A nanobody against an archaeal DUF504 domain-containing protein

The surface covered by this nanobody ran from one face of a helix, across the loop that follows it, to the edge of a nearby strand on an archaeal DUF504 domain-containing protein. Every structure and every outcome described here came from computational prediction, and none was measured.

Target sequence: MAELKGKSVRSVINRVLWDHSMSPEDFKAVYADRFEGSCKEFSLADVERIEGSFIILKSGTLIPLHRIRKIYDAKTGETMISR

Starting nanobody, numbered sequentially along the chain: QVQLVESGGGLVQAGDSLRLSCAASGRTSSLQVVAWFRQAPGKEREFVAAILLSEGLTYYADSVRGRFTISKDNAKNTVNLRMNSLKSEDTAIYYCAASSLIILKGLLRPKLFQYWGQGTQVTVSS

This is the structural model for those sequences.
Amino acid sequence: MAELKGKSVRSVINRVLWDHSMSPEDFKAVYADRFEGSCKEFSLADVERIEGSFIILKSGTLIPLHRIRKIYDAKTGETMISR
Amino acid sequence: QVQLVESGGGLVQAGDSLRLSCAASGRTSSLQVVAWFRQAPGKEREFVAAILLSEGLTYYADSVRGRFTISKDNAKNTVNLRMNSLKSEDTAIYYCAASSLIILKGLLRPKLFQYWGQGTQVTVSS
């Protein structure tokens, strides 16, 4: 179990995308869907980049960072950040 | 607006080491990733190494892994590339590039970089 001190959603995503010990395909993010009142999920392997306050997926989908509710390791079940 | 200036290129023999520096000036606070690319005559510009500035995490092309080291010097506002065990295949113009985007490590392509230096020549004789 890895704990990230001083966590923010941005810093958790940065580490998953770049840390050699982490595989983005093992991690999922849950975000609030603005128009449906429900949550949706994506794999961090689907992220192409972060631009300003937006996550940009390989599909072209834009997800505002402030809508992320949870990031977790789907392999272990460990929650990296929740809010 | 960011300006990048590379230095440290030159002519060396195979097996030698060389250190490149990339000095950044201007509005550098928005930068997230600095990378080195290289281009040999008649070839496409290719990725060499990159560093995520906020975390200090690094990523390397397979062809240089274990021989090259990218690092940052926050006091001098520079990003350096130490190149050990140089081969003739490393001969190229080396470019420093910077991006305000956080890019997935396997997708570090030239199109995603907004700022570029003019390049420094590295020539490795056999």
């Amino acid at each position: 179990m890895a704990e990230l001190k001083g966590k923010s959603v941005r810093s958790v995503i940065n580490r998953v995308l770049w840390d050699h010990s982490m595989s983005p395909e093992d991690f999922k993010a849950v975000y609030a869907d603005r128009f449906e009142g429900s949550c949706k999920e994506f794999s961090l392997a689907d992220v192409e980049r972060i631009e300003g306050s937006f996550i940009i997926l390989k599909s072209g989908t834009l997800i505002p960072l402030h809508r992320i509710r949870k990031i977790y390791d789907a392999k272990t079940g460990e929650t990296m950040i929740s809010r | 607006q960011v300006q990048l200036v590379e230095s440290g290129g030159g002519l060396v023999q195979a097996g030698d080491s060389l250190r490149l520096s990339c000095a950044a000036s201007g509005r550098t606070s928005s930068l997230q990733v600095v990378a080195w690319f290289r281009q040999a005559p008649g070839k496409e510009r290719e990725f060499v190494a990159a560093i995520l500035l906020s975390e200090g995490l690094t990523y390397y092309a397979d062809s240089v892994r274990g021989r090259f080291t990218i690092s940052k010097d926050n006091a001098k506002n520079t990003v350096n590339l130490r190149m050990n065990s140089l081969k003739s295949e490393d001969t190229a113009i080396y470019y420093c590039a910077a991006s305000s985007l956080i890019i997935l490590k396997g997708l570090l392509r030239p199109k995603l970089f907004q700022y570029w230096g003019q390049g420094t020549q590295v020539t490795v004789s056999s």

In the starting model, the target's helical Trp18 was surrounded by binder residues from all three CDRs. CDR2 also reached target Asn14 and Arg15, while CDR3 formed backbone hydrogen bonds with the target strand at Glu48 and Ile50. Each trial applied one binder mutation to the incumbent, the best design up to that point.

Trial 1, Leu52Tyr in CDR2, underperformed the starting design in silico. Leucine had rested against target Asn14 and Trp18, and with tyrosine the complex could not be modelled reliably. A rigid phenol ring may have been too bulky for this spot on the helix.

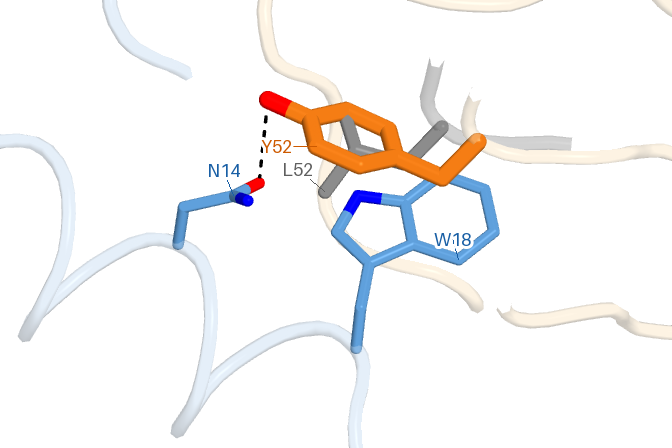
Leu52Tyr beside target Asn14 and Trp18, with the old side chain gray, the new one orange and target residues blue. Here and below, any dashes link polar atoms that lie close in one sampled model; the discussion ignores those that don't recur across predictions.

In trial 2, Ile102Asn in CDR3 made no appreciable difference in silico. Isoleucine had touched target Asn14 and Ile50, pairing with the latter backbone to backbone. Asparagine still touched Ile50 and hydrogen-bonded to Asn14, but the backbone pairing vanished, as did the backbone bonds from binder Ile103 and Leu104. New contacts from binder Glu55, Leu57 and Arg65 may have helped offset those losses. Isoleucine stayed.

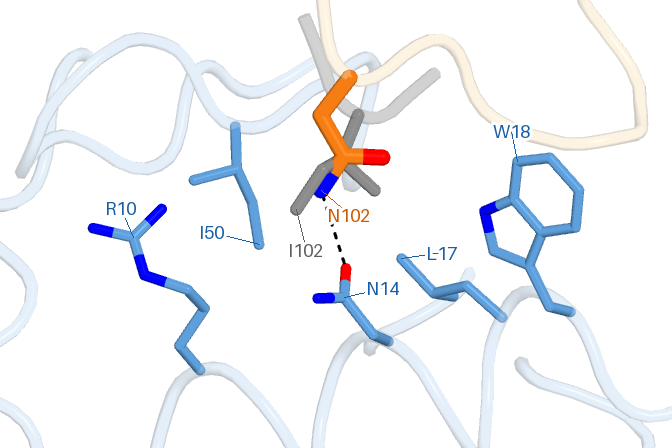
Ile102Asn with target Arg10, Asn14, Leu17, Trp18 and Ile50.

Leu108Phe, in trial 3, was also computed to be about neutral and was not kept. Both side chains lay against target Trp18, so this CDR3 position apparently had room for a larger hydrophobic group. Nearby, binder Arg65 formed a hydrogen bond to target His20 as binder Thr58 lost its own.

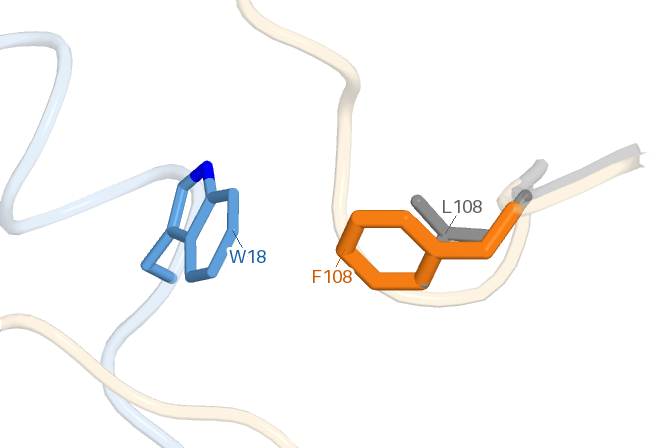
Leu108Phe next to target Trp18.

Trial 4 introduced Ile102Val, which was expected to help and became the incumbent. Valine preserved the contacts with target Asn14 and Ile50, including the backbone bond, so the contacts did not explain the gain. One methylene less may simply have fitted better between helix and strand.

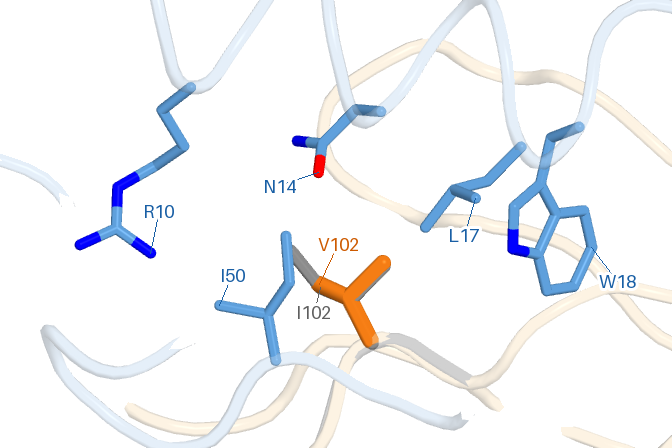
Ile102Val among target Arg10, Asn14, Leu17, Trp18 and Ile50.

Tyr59Arg, the CDR2 mutation of trial 5, was expected to hurt. The tyrosine ring had leaned on target Trp18 and His20, whereas the arginine variant had no dependable binding geometry. Arginine can stack on tryptophan, but here a flexible, charged chain seemed a poor substitute for a ring.

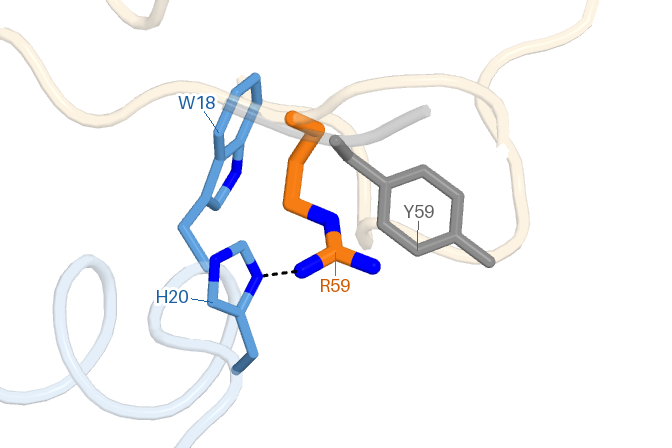
Tyr59Arg near target Trp18 and His20.

In trial 6, Leu52Phe underperformed the incumbent in silico by a wide margin. Leucine's fit against target Asn14 and Trp18 again gave way to an uncertain complex. Since phenylalanine lacks tyrosine's hydroxyl, the ring itself was the likely problem in both trials.

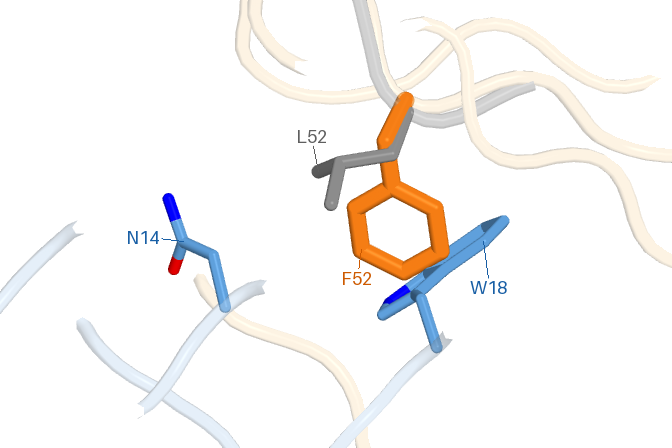
Leu52Phe laid onto the earlier design's pose, with target Asn14 and Trp18.

Thr58Val left the predicted outcome essentially unchanged in trial 7. This CDR2 threonine only grazed target Trp18 and His20, and the similarly shaped valine grazed Trp18 alone. The hydroxyl appeared to matter little, and the incumbent stood.

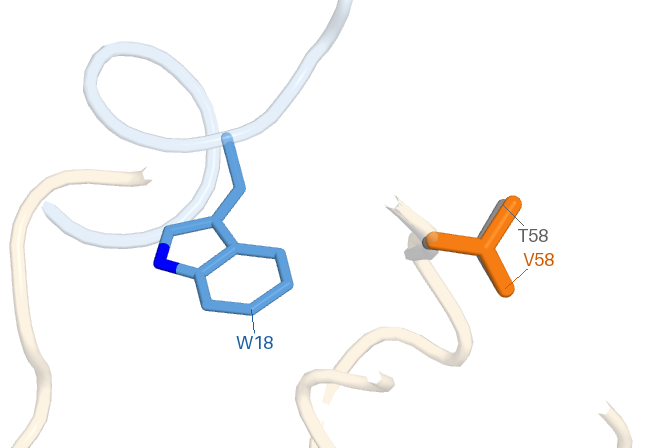
Thr58Val alongside target Trp18.

Trial 8 tested Glu55Asp in CDR2, and it underperformed in silico. Glutamate had hydrogen-bonded to target Ser11, touched Asn14 and formed a salt bridge with Arg15. Aspartate managed only a hydrogen bond to Asn14. With the charge unchanged, the shorter reach was the probable cause.

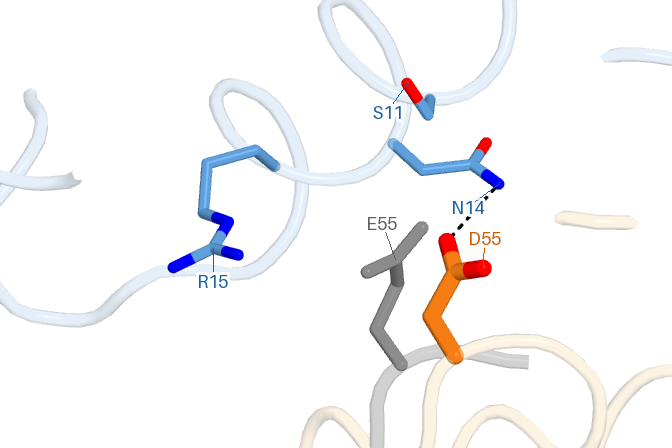
Glu55Asp facing target Ser11, Asn14 and Arg15.

Leu108Asp, in trial 9, was expected to hurt badly. Leucine had covered part of target Trp18, and with aspartate the nanobody could not be placed with any certainty. Given that phenylalanine was tolerated, the position seemed to need a nonpolar group, and a carboxylate is costly to bury against an indole face.

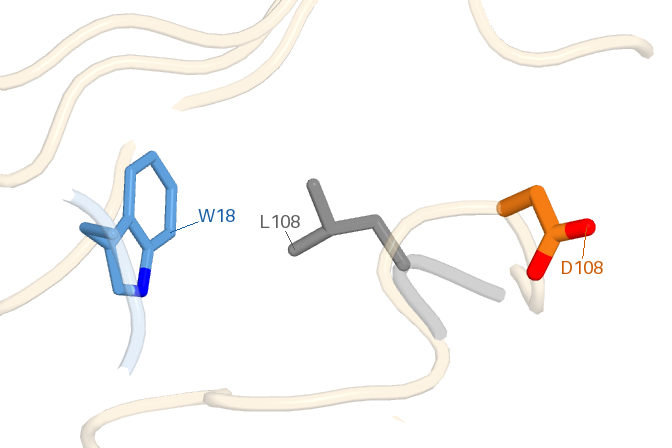
Leu108Asp laid onto the earlier design's pose, next to target Trp18.

In trial 10, Arg109Ile in CDR3 outperformed the incumbent in silico and was carried forward with Val102. Arginine had formed a salt bridge with target Glu48, while isoleucine made no persistent contact with the target, so the contacts could not account for the improvement. Exposed salt bridges often contribute little, and isoleucine may have suited the loop's conformation better.

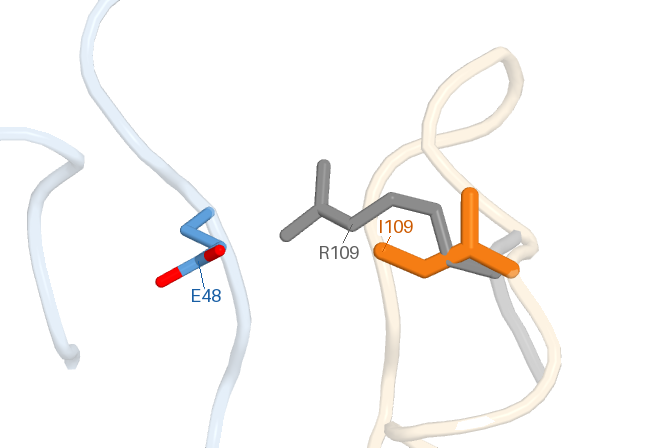
Arg109Ile near target Glu48.

Val102Leu followed in trial 11 and underperformed severely in silico. Valine had sat against target Asn14 and Ile50, but leucine yielded no trustworthy model of the complex. Its bulky fork lies farther from the backbone and may have crowded a site that accepted the smaller asparagine.

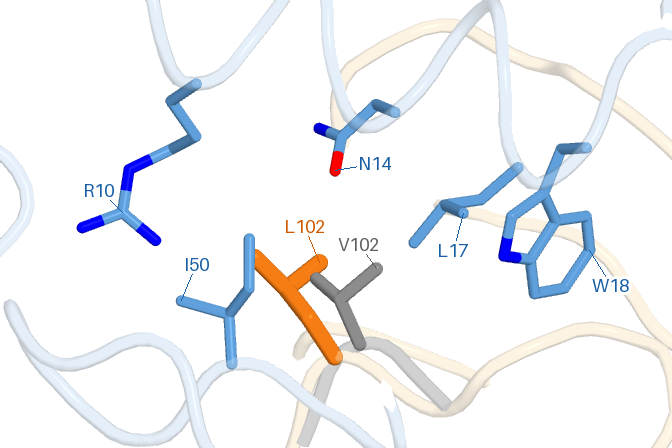
Val102Leu with target Arg10, Asn14, Leu17, Trp18 and Ile50.

Trial 12 repeated Tyr59Arg, now with Ile109 present, and it was expected to hurt greatly. Tyrosine's contact with target Trp18 was again replaced by an unresolved binding mode. Two setbacks on different backgrounds strengthened the case for keeping the ring.

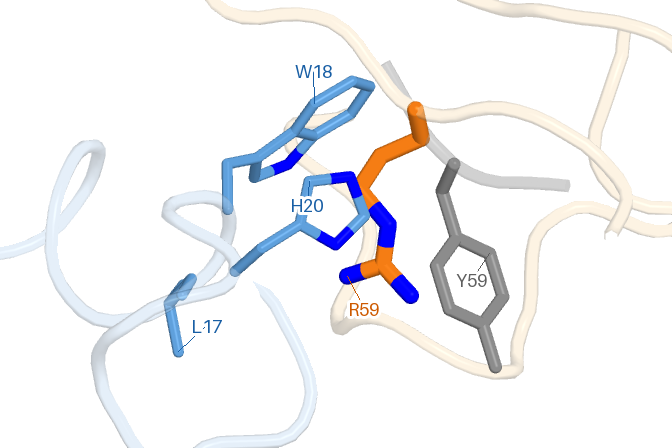
Tyr59Arg near target Leu17, Trp18 and His20.

With Ala50Leu in CDR2, trial 13 heavily underperformed in silico. Alanine's methyl group had touched target Trp18 directly, and the leucine variant found no convincing placement. The larger side chain probably occupied space that the tryptophan needed.

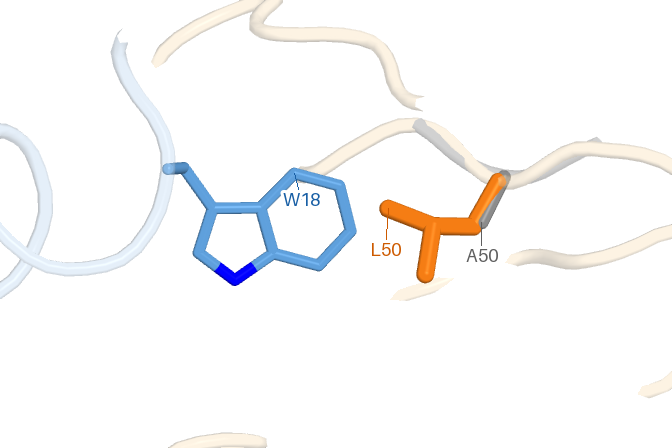
Ala50Leu laid onto the earlier design's pose, beside target Trp18.

Leu104Val, tried in CDR3 in trial 14, was expected to hurt. Like leucine, valine touched target Leu17 and kept the backbone bond to Glu48, and it added contacts with Val47 and Glu48. However, binder Glu55, Leu57 and Val102 lost contact with target Arg15, Asp19 and Asn14, respectively. The shorter side chain may have drawn the nanobody toward the strand at the expense of the helix.

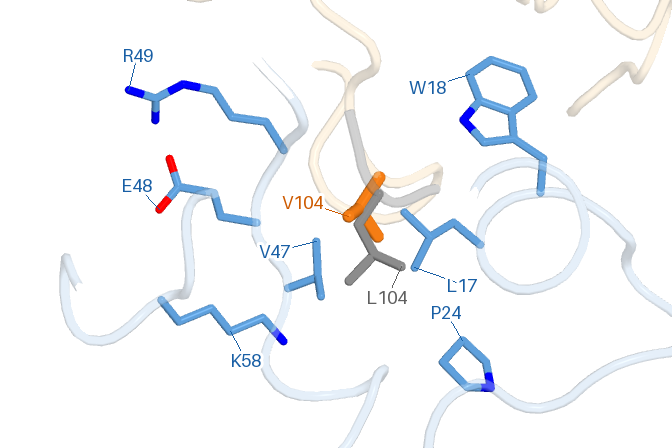
Leu104Val among target Leu17, Trp18, Pro24, Val47, Glu48, Arg49 and Lys58.

Trial 15 placed Leu57Trp in CDR2, and the variant underperformed in silico. Tryptophan met the same target residues as leucine: Arg15, Trp18 and Asp19. Meanwhile binder Glu55 lost its salt bridge to Arg15, and binder Val102 drew away from Asn14. The extra bulk seemed to disturb its neighbours without reaching anything new.

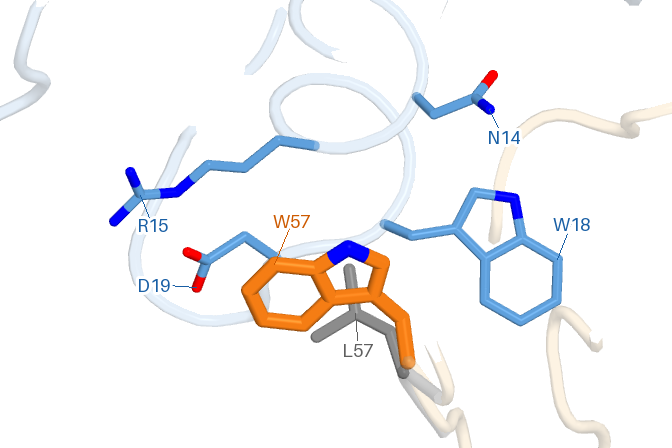
Leu57Trp with target Asn14, Arg15, Trp18 and Asp19.

In trial 16, Val102Ile restored the starting residue and was expected to hurt considerably. Isoleucine kept the backbone bond to target Ile50 but no longer touched Asn14. Binder Glu55 traded its Arg15 salt bridge for a hydrogen bond to Asn14, and binder Tyr59 and Arg65 came against target His20. The pattern suggested a shifted interface, and the preference for valine agreed with trial 4.

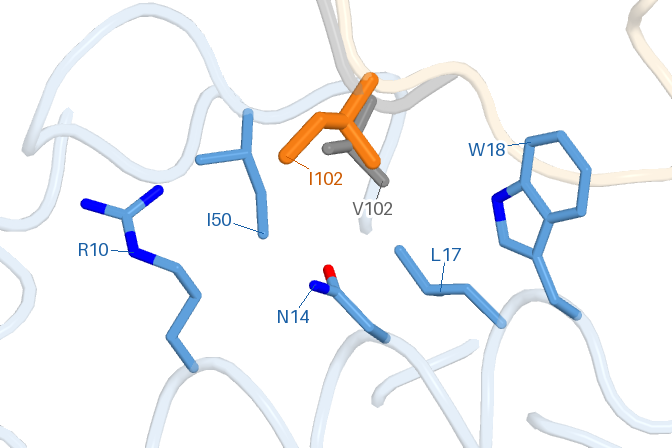
Val102Ile amid target Arg10, Asn14, Leu17, Trp18 and Ile50.

Leu112Ile in CDR3 underperformed sharply in silico in trial 17. Leucine had only brushed target Arg49, yet with isoleucine the prediction settled on no reliable complex. So slight a contact could not explain this. Branching closer to the backbone may have disturbed the fold of CDR3.

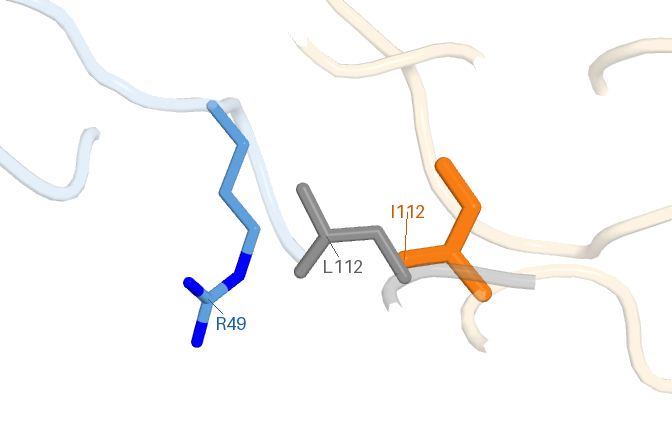
Leu112Ile near target Arg49.

In trial 18, Leu101Ala in CDR3 outperformed the incumbent in silico by a large margin and was kept. Alanine touched target Arg49 and Glu51, as leucine had. Binder Ser100 gained a hydrogen bond to Glu51, and binder Leu107 and Leu112 reached target Lys58 and Glu48, respectively. Binder Val102 lost its close fit against Ile50 but kept the backbone bond. Removing a bulky hydrophobic group from this charged surface probably let the loop settle more fully along the strand.

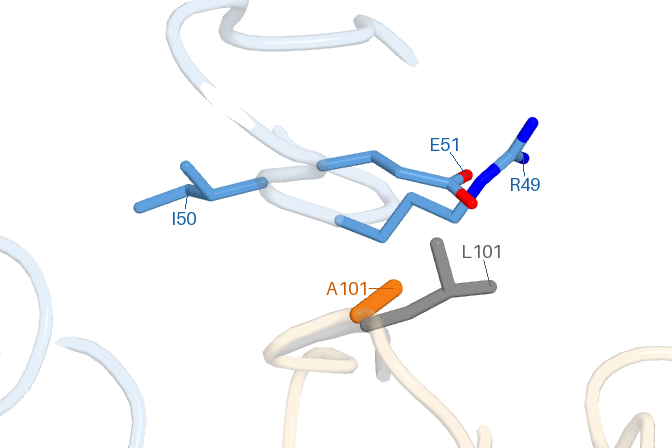
Leu101Ala against target Arg49, Ile50 and Glu51.

The best design overall carried Leu101Ala, Ile102Val and Arg109Ile, all in CDR3. It far outperformed the starting nanobody in silico, and its interface was modelled with confidence.

Final sequence: QVQLVESGGGLVQAGDSLRLSCAASGRTSSLQVVAWFRQAPGKEREFVAAILLSEGLTYYADSVRGRFTISKDNAKNTVNLRMNSLKSEDTAIYYCAASSAVILKGLLIPKLFQYWGQGTQVTVSS

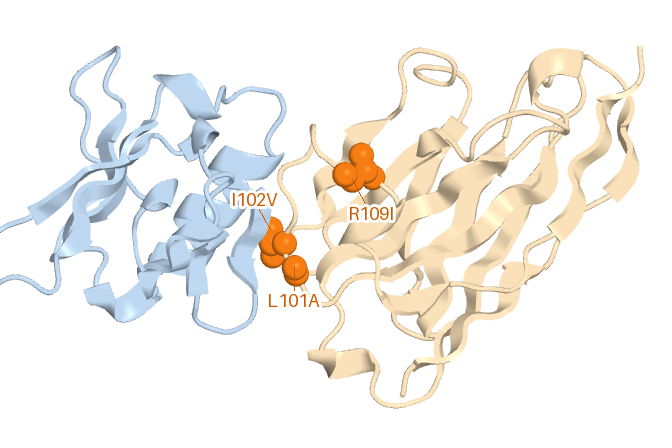
The whole final complex, with the target pale blue, the binder pale orange and the side chains that differ from the start as orange spheres.

Taken together, the predictions favored a close, largely nonpolar enclosure for target Trp18, built from binder Val33, Ala50, Leu52, Leu57, Tyr59 and Leu108. They favored keeping position 50 small, 52 and 57 aliphatic, 59 aromatic and 108 hydrophobic, with either leucine or phenylalanine. Beside that enclosure, they preferred the reach of glutamate at 55 toward target Arg15, while position 58 accepted threonine or valine. The backbone of binder Ile103 hydrogen-bonded to target Trp18, and binder Lys105 to the backbone of Asp19, though neither position was varied.

Along the target strand, the predictions favored a CDR3 with backbone bonds to Glu48 and Ile50, alanine at 101, valine at 102 and leucine at 104 and 112. Isoleucine at 109 was preferred to arginine and its salt bridge. The changes to avoid, by the same predictions, were added bulk at 50, 52, 57 or 102, aspartate at 108, arginine at 59, shortening at 55 or 104, and isoleucine at 112.